Target, an oxidoreductase C-terminal domain-containing protein from Actinomycetes (possibly a single domain of it): MPWFWSDQFDLKLQIAGLWTGHDYYVVRGVPERESFSVLYYRDDDLMAVASVNAPSDYMVVRKALTQESTIRAEDARDVSVSLRELIRPLPGNVRRRRRRP

Starting design, a minibinder of 91 residues: QSAEDYLYIAEAQHSGLSVQIFVLRKSGKNRRRVERALDRMLDFAREQVRRGNDDVEELARRFGEYEREIRRLAKEAGVRVIFIIDLSLYQ

The two are predicted to dock like this:
Amino acid sequence: MPWFWSDQFDLKLQIAGLWTGHDYYVVRGVPERESFSVLYYRDDDLMAVASVNAPSDYMVVRKALTQESTIRAEDARDVSVSLRELIRPLPGNVRRRRRRP
Amino acid sequence: QSAEDYLYIAEAQHSGLSVQIFVLRKSGKNRRRVERALDRMLDFAREQVRRGNDDVEELARRFGEYEREIRRLAKEAGVRVIFIIDLSLYQ
């Protein structure tokens, strides 16, 4: 289905995942400077991101969503840490990753 | 100053229709008029879900009309609005 955009010529909006059904979100970044991401969660499972002028966040979340990984909501607010450094295996279904001998 | 002081997200999520609107709050006057217009758009969305309206072309046209009105009001108020509308997430 089509997305509708308005007055977005000077903003880079990138969306990964499906945000429908979330029960809370976390804002990371500086909305005042029009550079931020909204990370969406359901039952502490990361579901989606909407990033405005924050392509690094978008790419990290997109990758996490495809790799059975997540980013803890409590950690995501801290912009002093790269979102890439915050990727973790999904809680509750963690099996130790097998290391190849 | 928290990030929430500069961002308002309006949401409507019902079966068959999902709407999310970002409002970037810069220094501005009369933002309550913008917020009331956003509420009217969300009420319209909820009504269409309740009615089971699945005419996507009509819905897109109607949401476009709301978008143009809200954009005009937001420009006057010094507020930027980002519309994210997805009509198919529950189908």

The site on the target included a largely hydrophobic set of strand residues: Leu13, Ile15, Tyr25, Val27, Phe36, Val38, Tyr40, Ala50 and Val52. Loops added nonpolar side chains such as Trp5, Leu11 and Trp19, along with the polar Thr20, His22, Glu32 and Glu34.

All structures and changes in binding were computed, not measured. Each step mutated the best design so far, called the reference. The first reference was the starting design, which could not be placed reliably on the target.

## Step 1: I85V

The I85V variant was predicted to bind about as strongly as the reference. Val85, in the binder's third strand, rested against target Trp5, whereas the parent had no dependable contacts to compare. Shortening this hydrophobic side chain brought no clear benefit, and Ile85 stayed.

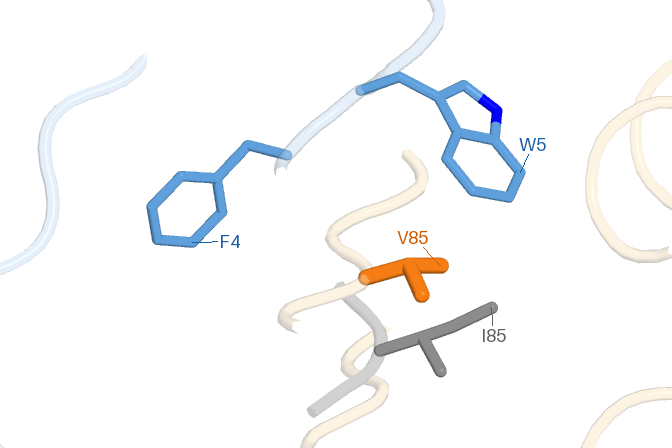
I85V near target Phe4 and Trp5, with the old side chain in gray, the new one in orange and target residues in blue. The close-ups each come from a single predicted structure, whose polar contacts are dashed; some don't hold up in repeat predictions, and the text doesn't count them.

## Step 2: I85S

As a variant of the reference, I85S was an equally effective binder in the predictions. With a small, polar serine in place of isoleucine, the binding mode remained uncertain, so no contacts could explain the tie. The mutation was dropped.

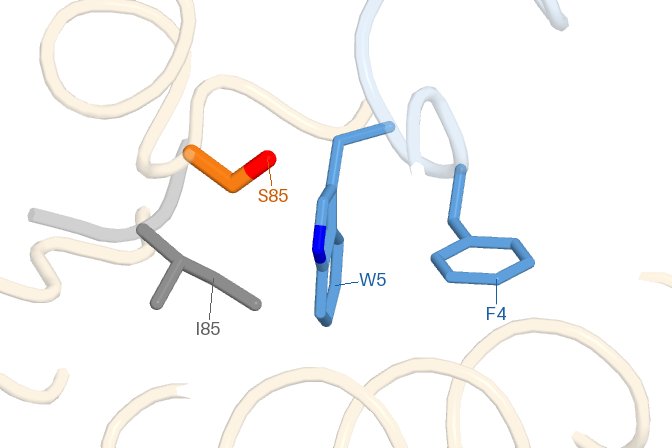
I85S, shown with target Phe4 and Trp5.

## Step 3: Q13R+R80H

The prediction for Q13R+R80H on the target: probable impairment. The pair added a positive charge to the binder's first strand and largely removed one from its third. Neither design docked convincingly, leaving the cause unknown, and both mutations were discarded.

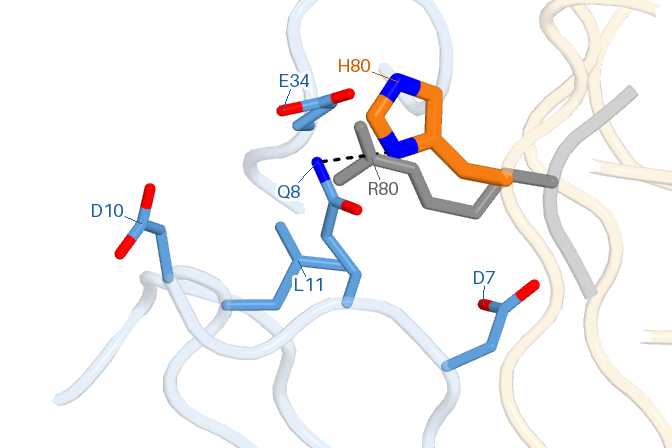
R80H, shown with target Asp7, Gln8, Asp10, Leu11 and Glu34.

## Step 4: S15P+R80K

It seemed from the modelling that the S15P+R80K variant bound more strongly than the reference. The binder now took up a well-defined position. Its Lys80, in the third strand, lay against target Leu11 and Glu34 and formed a salt bridge with the latter. Lysine suits such a spot, offering a hydrocarbon stem to the leucine and a positive tip to the carboxylate.

Binder Pro15 made no consistent target contact, though it may have stiffened its loop. This step alone could not divide the credit, and both mutations entered the reference.

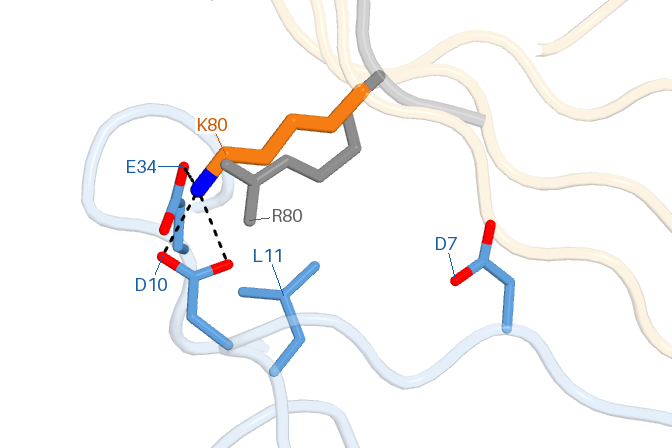
R80K, shown with target Asp7, Asp10, Leu11 and Glu34.

## Step 5: K80R+D86V

As a variant of the reference, K80R+D86V was a weaker predicted binder. Arg80 formed salt bridges with target Asp10 and Glu34 but lacked the lysine's packing against Leu11 and Glu34. Further along the same binder strand, Asp86 had only grazed target Trp3, while Val86 met Phe4 and Trp19. Binder Phe22 also lost target Val52. The new contacts apparently did not repay the lost packing, though either mutation could have been responsible. Neither was kept.

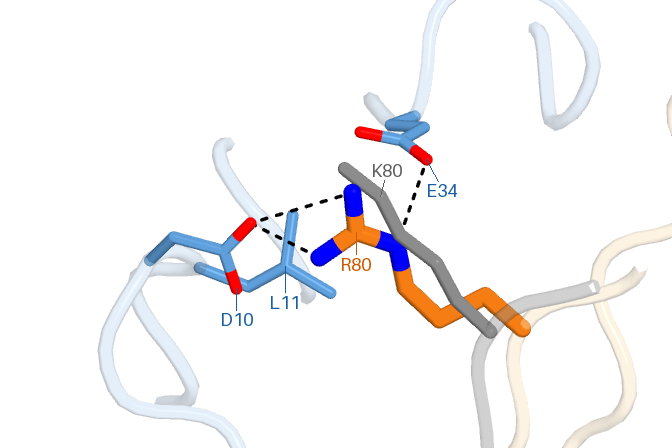
K80R, shown with target Asp10, Leu11 and Glu34.

## Step 6: Y6F+E11Y

The prediction for Y6F+E11Y on the target: probable impairment, and a large one. Tyr6, in the binder's first helix, had leaned on target Pro31 and Glu32, and Glu11, in its first strand, had hydrogen-bonded to target His22. The variant had no reliable placement. Losing the tyrosine hydroxyl or exchanging the carboxylate for a bulky ring could each have contributed. The reference was unchanged.

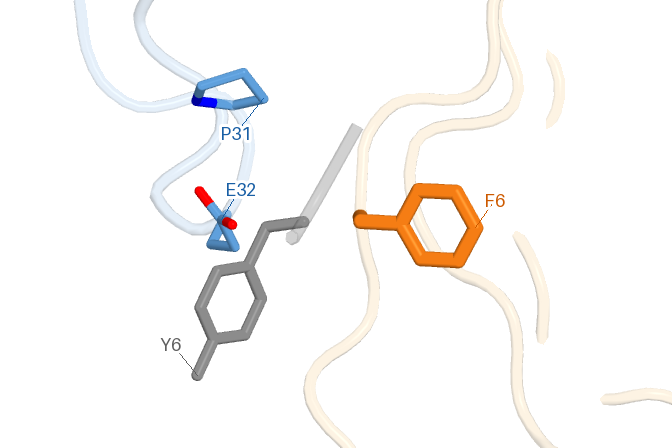
Y6F, shown with target Pro31 and Glu32.

## Step 7: I84D

The I84D variant was predicted to bind far less strongly than the reference. Ile84, in the binder's third strand, had nestled among target Leu13, Ile15 and Trp19, and with aspartate no convincing complex emerged. Burying a carboxylate among these nonpolar groups would strip it of water without supplying a countercharge, which probably explained the loss. Ile84 was retained.

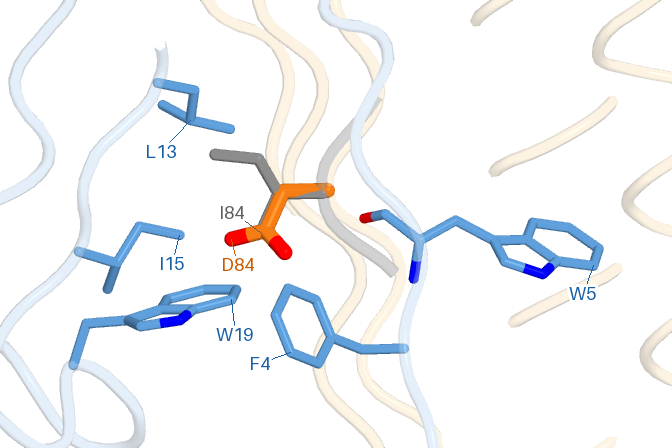
I84D, with the variant laid onto the earlier design's pose beside target Phe4, Trp5, Leu13, Ile15 and Trp19.

## Step 8: Q20Y

As a variant of the reference, Q20Y was computed to be a much weaker binder. Gln20, in the binder's second strand, had packed against target Trp19 and Tyr40 while hydrogen-bonding to Tyr40. With tyrosine, the binding mode became uncertain. Although tyrosine can also form hydrogen bonds, its rigid ring probably could not reproduce the fit of the slimmer amide. Gln20 stayed.

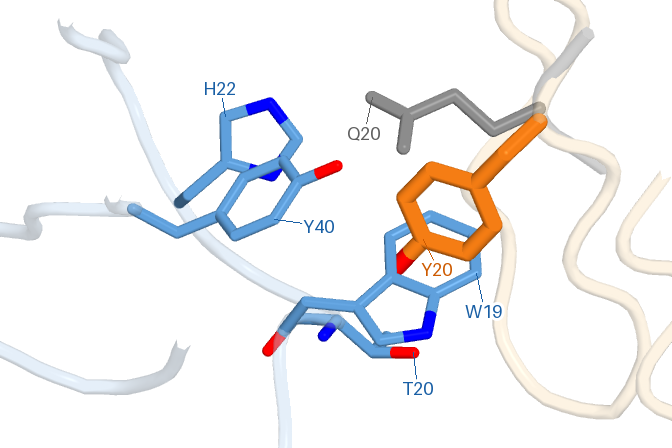
Q20Y, with the variant superimposed on the earlier design's pose beside target Trp19, Thr20, His22 and Tyr40.

## Step 9: G64A

The prediction for G64A on the target: probable improvement. Gly64, in the binder's third helix, had just brushed target Trp5, and Ala64 had no lasting contact. Elsewhere, binder Ser18 gained packing against target Thr20, while binder Ile85 lost its packing against Trp5. Alanine favors helices more than glycine does, so the benefit may have come from a steadier fold. G64A was carried forward.

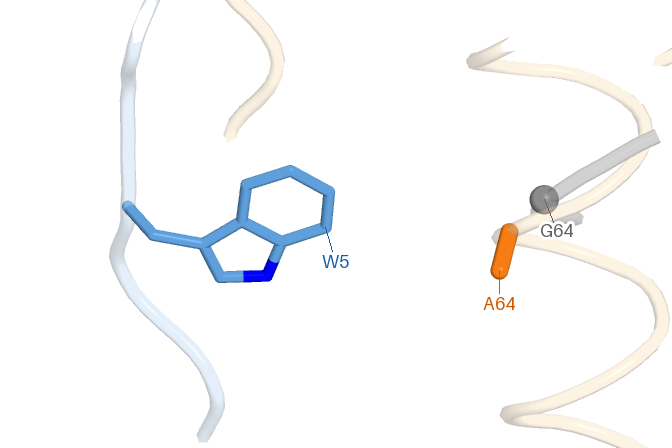
G64A, shown with target Trp5.

## Step 10: V79F

It seemed from the modelling that the V79F variant bound more strongly than the reference. Val79, in the loop before the binder's third strand, had made marginal contact with target Phe9, and Phe79 had no regular partner on the target. The contacts did not explain the gain, although the larger ring might have improved packing within the binder. V79F joined the reference.

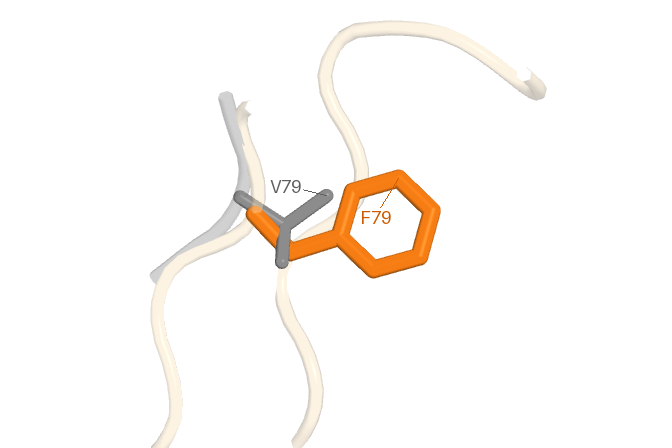
V79F, with no target residue close enough to be drawn.

## Step 11: V81P

As a variant of the reference, V81P was a far weaker predicted binder. Binder Val81 had only skimmed target Ser6 and Asp7, yet the variant could not be docked with confidence. Proline lacks a backbone NH and fits poorly within a sheet, so it probably distorted the third strand, which presented Lys80 and Ile84 to the target. The mutation was rejected.

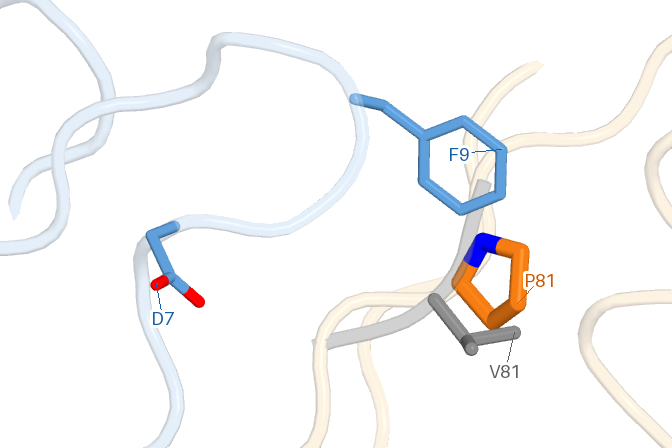
V81P, shown with target Asp7 and Phe9.

## Step 12: L38I

The prediction for L38I on the target: probable improvement. Neither leucine nor isoleucine at this position in the binder's second helix touched the target consistently, and binder Glu67 lost its packing against target Trp5. The interface thus offered no clear explanation, though the differently branched side chain may have suited the binder's own fold. L38I was adopted.

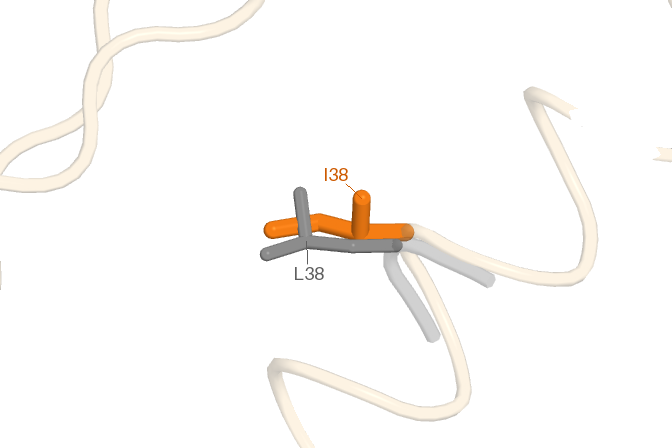
L38I, with no target residue near enough to appear.

## Step 13: Q20L+L24M

The Q20L+L24M variant was predicted to bind much less strongly than the reference. Both mutations lay in the binder's second strand. Leu20 still met target Trp19 but gave up the packing and hydrogen bond with Tyr40, while Met24 kept target Phe36 and traded Glu34 for Leu11.

Binder Ile9 gained target Val38, but binder Ile82 and Asp86 lost target Leu13 and Thr20, respectively. Removing the polar partner of Tyr40 was a plausible cost, though it could not be separated from the effect of the methionine. Neither mutation was kept.

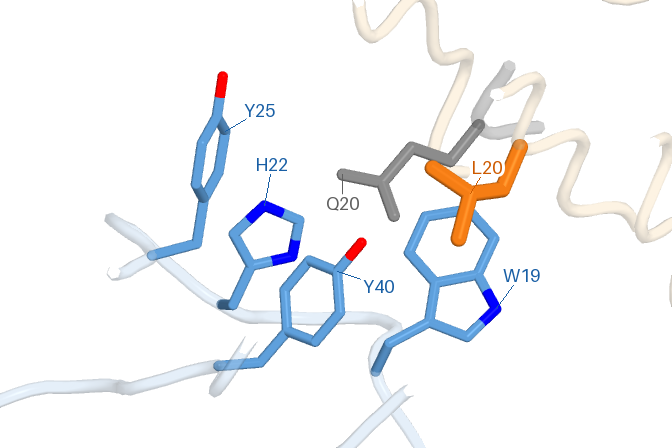
Q20L, shown with target Trp19, His22, Tyr25 and Tyr40.

## Step 14: R71S+I84W

As a variant of the reference, R71S+I84W was modelled as a far weaker binder. In the binder's third helix, Arg71 had lightly touched target Trp5 and Gln8, and Ser71 hydrogen-bonded to Gln8. Binder Trp84 kept target Ile15 and Trp19 but lost Leu13.

Other contacts appeared: binder Ile9 and Val81 packed against target Val38 and Phe9, respectively, and binder Glu67 hydrogen-bonded to target Gln8. These did not rescue the variant. The broad indole may have fitted the patch less well than isoleucine, but serine could also have weakened the helix. Both mutations were dropped.

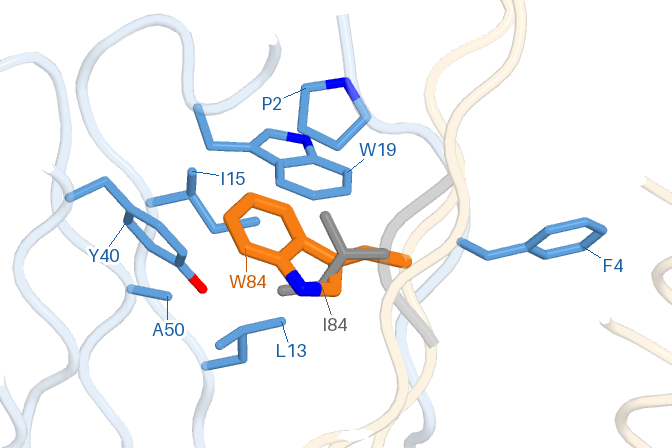
I84W, shown with target Pro2, Phe4, Leu13, Ile15, Trp19, Tyr40 and Ala50.

## Step 15: I9F

The prediction for I9F on the target: probable impairment, by a wide margin. Ile9, in the binder's first strand, had rested on target Tyr25, and the variant lacked a trustworthy binding mode. Both side chains are hydrophobic, so shape was the likely problem, with too little room for a phenyl ring where a compact, branched group had fitted. Ile9 stayed.

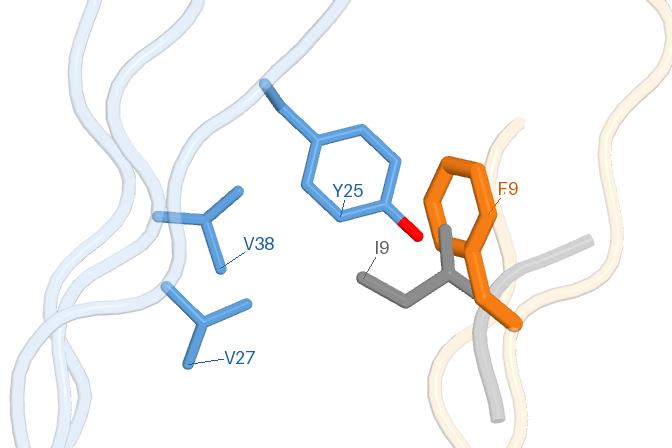
I9F, shown with target Tyr25, Val27 and Val38.

## Step 16: S18D

It seemed from the modelling that the S18D variant bound less strongly than the reference. Like the serine, Asp18 in the binder's second strand lay against target Trp19. Binder Ile9 gained target Val38, and binder Asp86 also reached Trp19. Since no packing was lost, the cost may have come from partly burying negative charge beside the indole. The mutation was not kept.

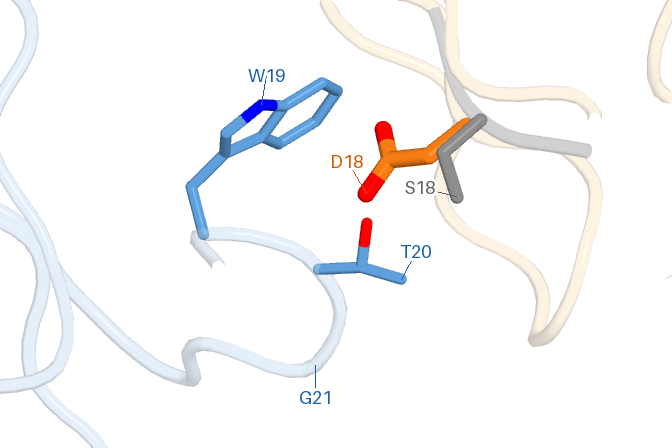
S18D, shown with target Trp19, Thr20 and Gly21.

## Step 17: K80R

As a variant of the reference, K80R was a much weaker predicted binder. Arg80 preserved the lysine's packing and salt bridge with target Glu34 and added a bridge to Asp10, but no longer packed against Leu11. That contact had also disappeared in step 5, and here the mutation was tested alone. Lysine's fit against Leu11 therefore appeared to matter more than an extra ion pair, which also suggested that R80K had contributed in step 4. Lys80 was retained.

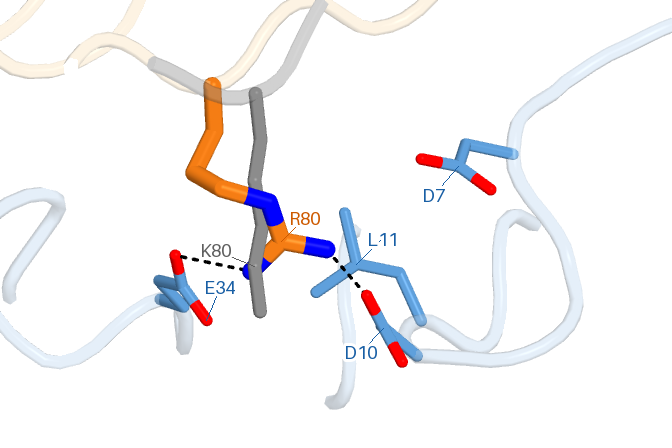
K80R, shown with target Asp7, Asp10, Leu11 and Glu34.

## Step 18: Q20E

The prediction for Q20E on the target: probable impairment. Binder Glu20 kept the packing against target Trp19 and Tyr40 and the hydrogen bond to Tyr40. Elsewhere, binder Ile9 gained target Val38 and binder Leu24 lost target Glu34. A carboxylate costs more to remove from water than an amide of similar shape, which may explain the decline. Together with the tyrosine and leucine variants, this suggested a preference for a slim, polar, neutral side chain. Gln20 stayed.

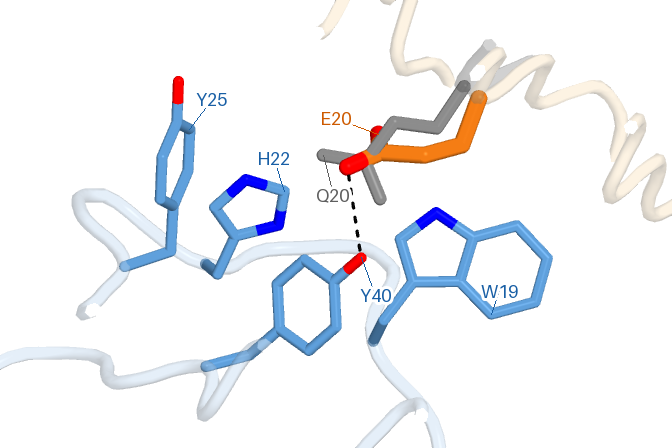
Q20E, shown with target Trp19, His22, Tyr25 and Tyr40.

## Step 19: K75M

The K75M variant was predicted to bind about as strongly as the reference. Lys75, in the binder's third helix, had made only glancing contact with target Trp3, and Met75 made none that persisted. The charge at this peripheral position seemed to matter little, and the reference was unchanged.

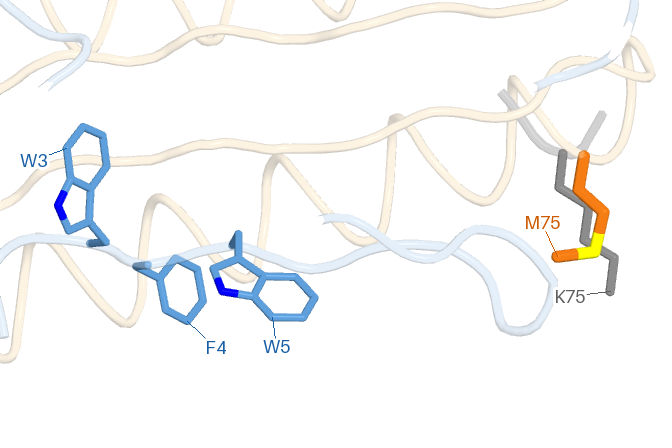
K75M, shown with target Trp3, Phe4 and Trp5.

## The resulting design

The best design overall was the reference from step 12, carrying S15P+L38I+G64A+V79F+R80K. It had a confidently modelled interface and was predicted to bind far better than the starting design.

Final sequence: QSAEDYLYIAEAQHPGLSVQIFVLRKSGKNRRRVERAIDRMLDFAREQVRRGNDDVEELARRFAEYEREIRRLAKEAGFKVIFIIDLSLYQ

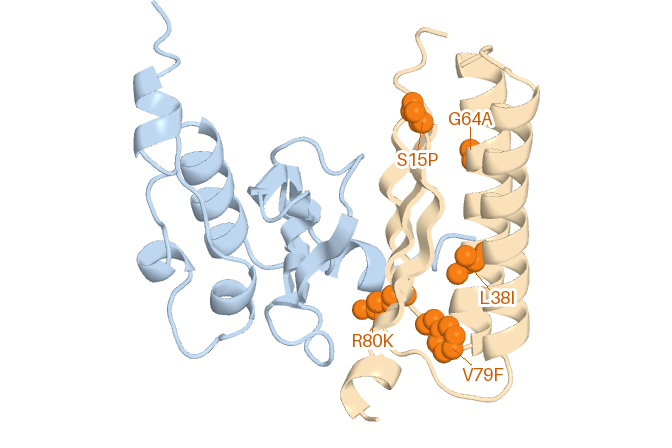
The whole final complex, with the target in pale blue, the binder in pale orange and side chains that differ from the start as orange spheres.

## What the predictions favored

The modelled interface rested mainly on the binder's three strands. At its hydrophobic center, binder Phe22 covered target Phe36, Val38, Ala50 and Val52; binder Ile82 met Leu11, Leu13 and Val52; and binder Ile84 met Leu13, Ile15 and Trp19. Binder Leu7 and Leu24 added packing around target Phe36, and binder Ile9 lay on Tyr25. Single mutations supported isoleucine at positions 9 and 84, while the roles of the others were inferred from their contacts.

Around this center, the predictions favored glutamine at binder position 20 for target Trp19 and Tyr40, a small uncharged residue at 18 beside Trp19, and lysine at 80 to engage both Leu11 and Glu34. Binder Glu11 and Gln13 supplied hydrogen bonds to target His22, though neither was tested alone. Binder Ile38, Ala64 and Phe79 each helped without lasting target contact, possibly by supporting the fold.

The predictions argued against negative charge at binder positions 18, 20 and 84, all next to target Trp19, and against aromatic rings at 9 and 20, arginine at 80 and proline at 81. Overall, they favored intact strands bearing closely fitted hydrophobic side chains, with polar groups placed where the target offered a partner.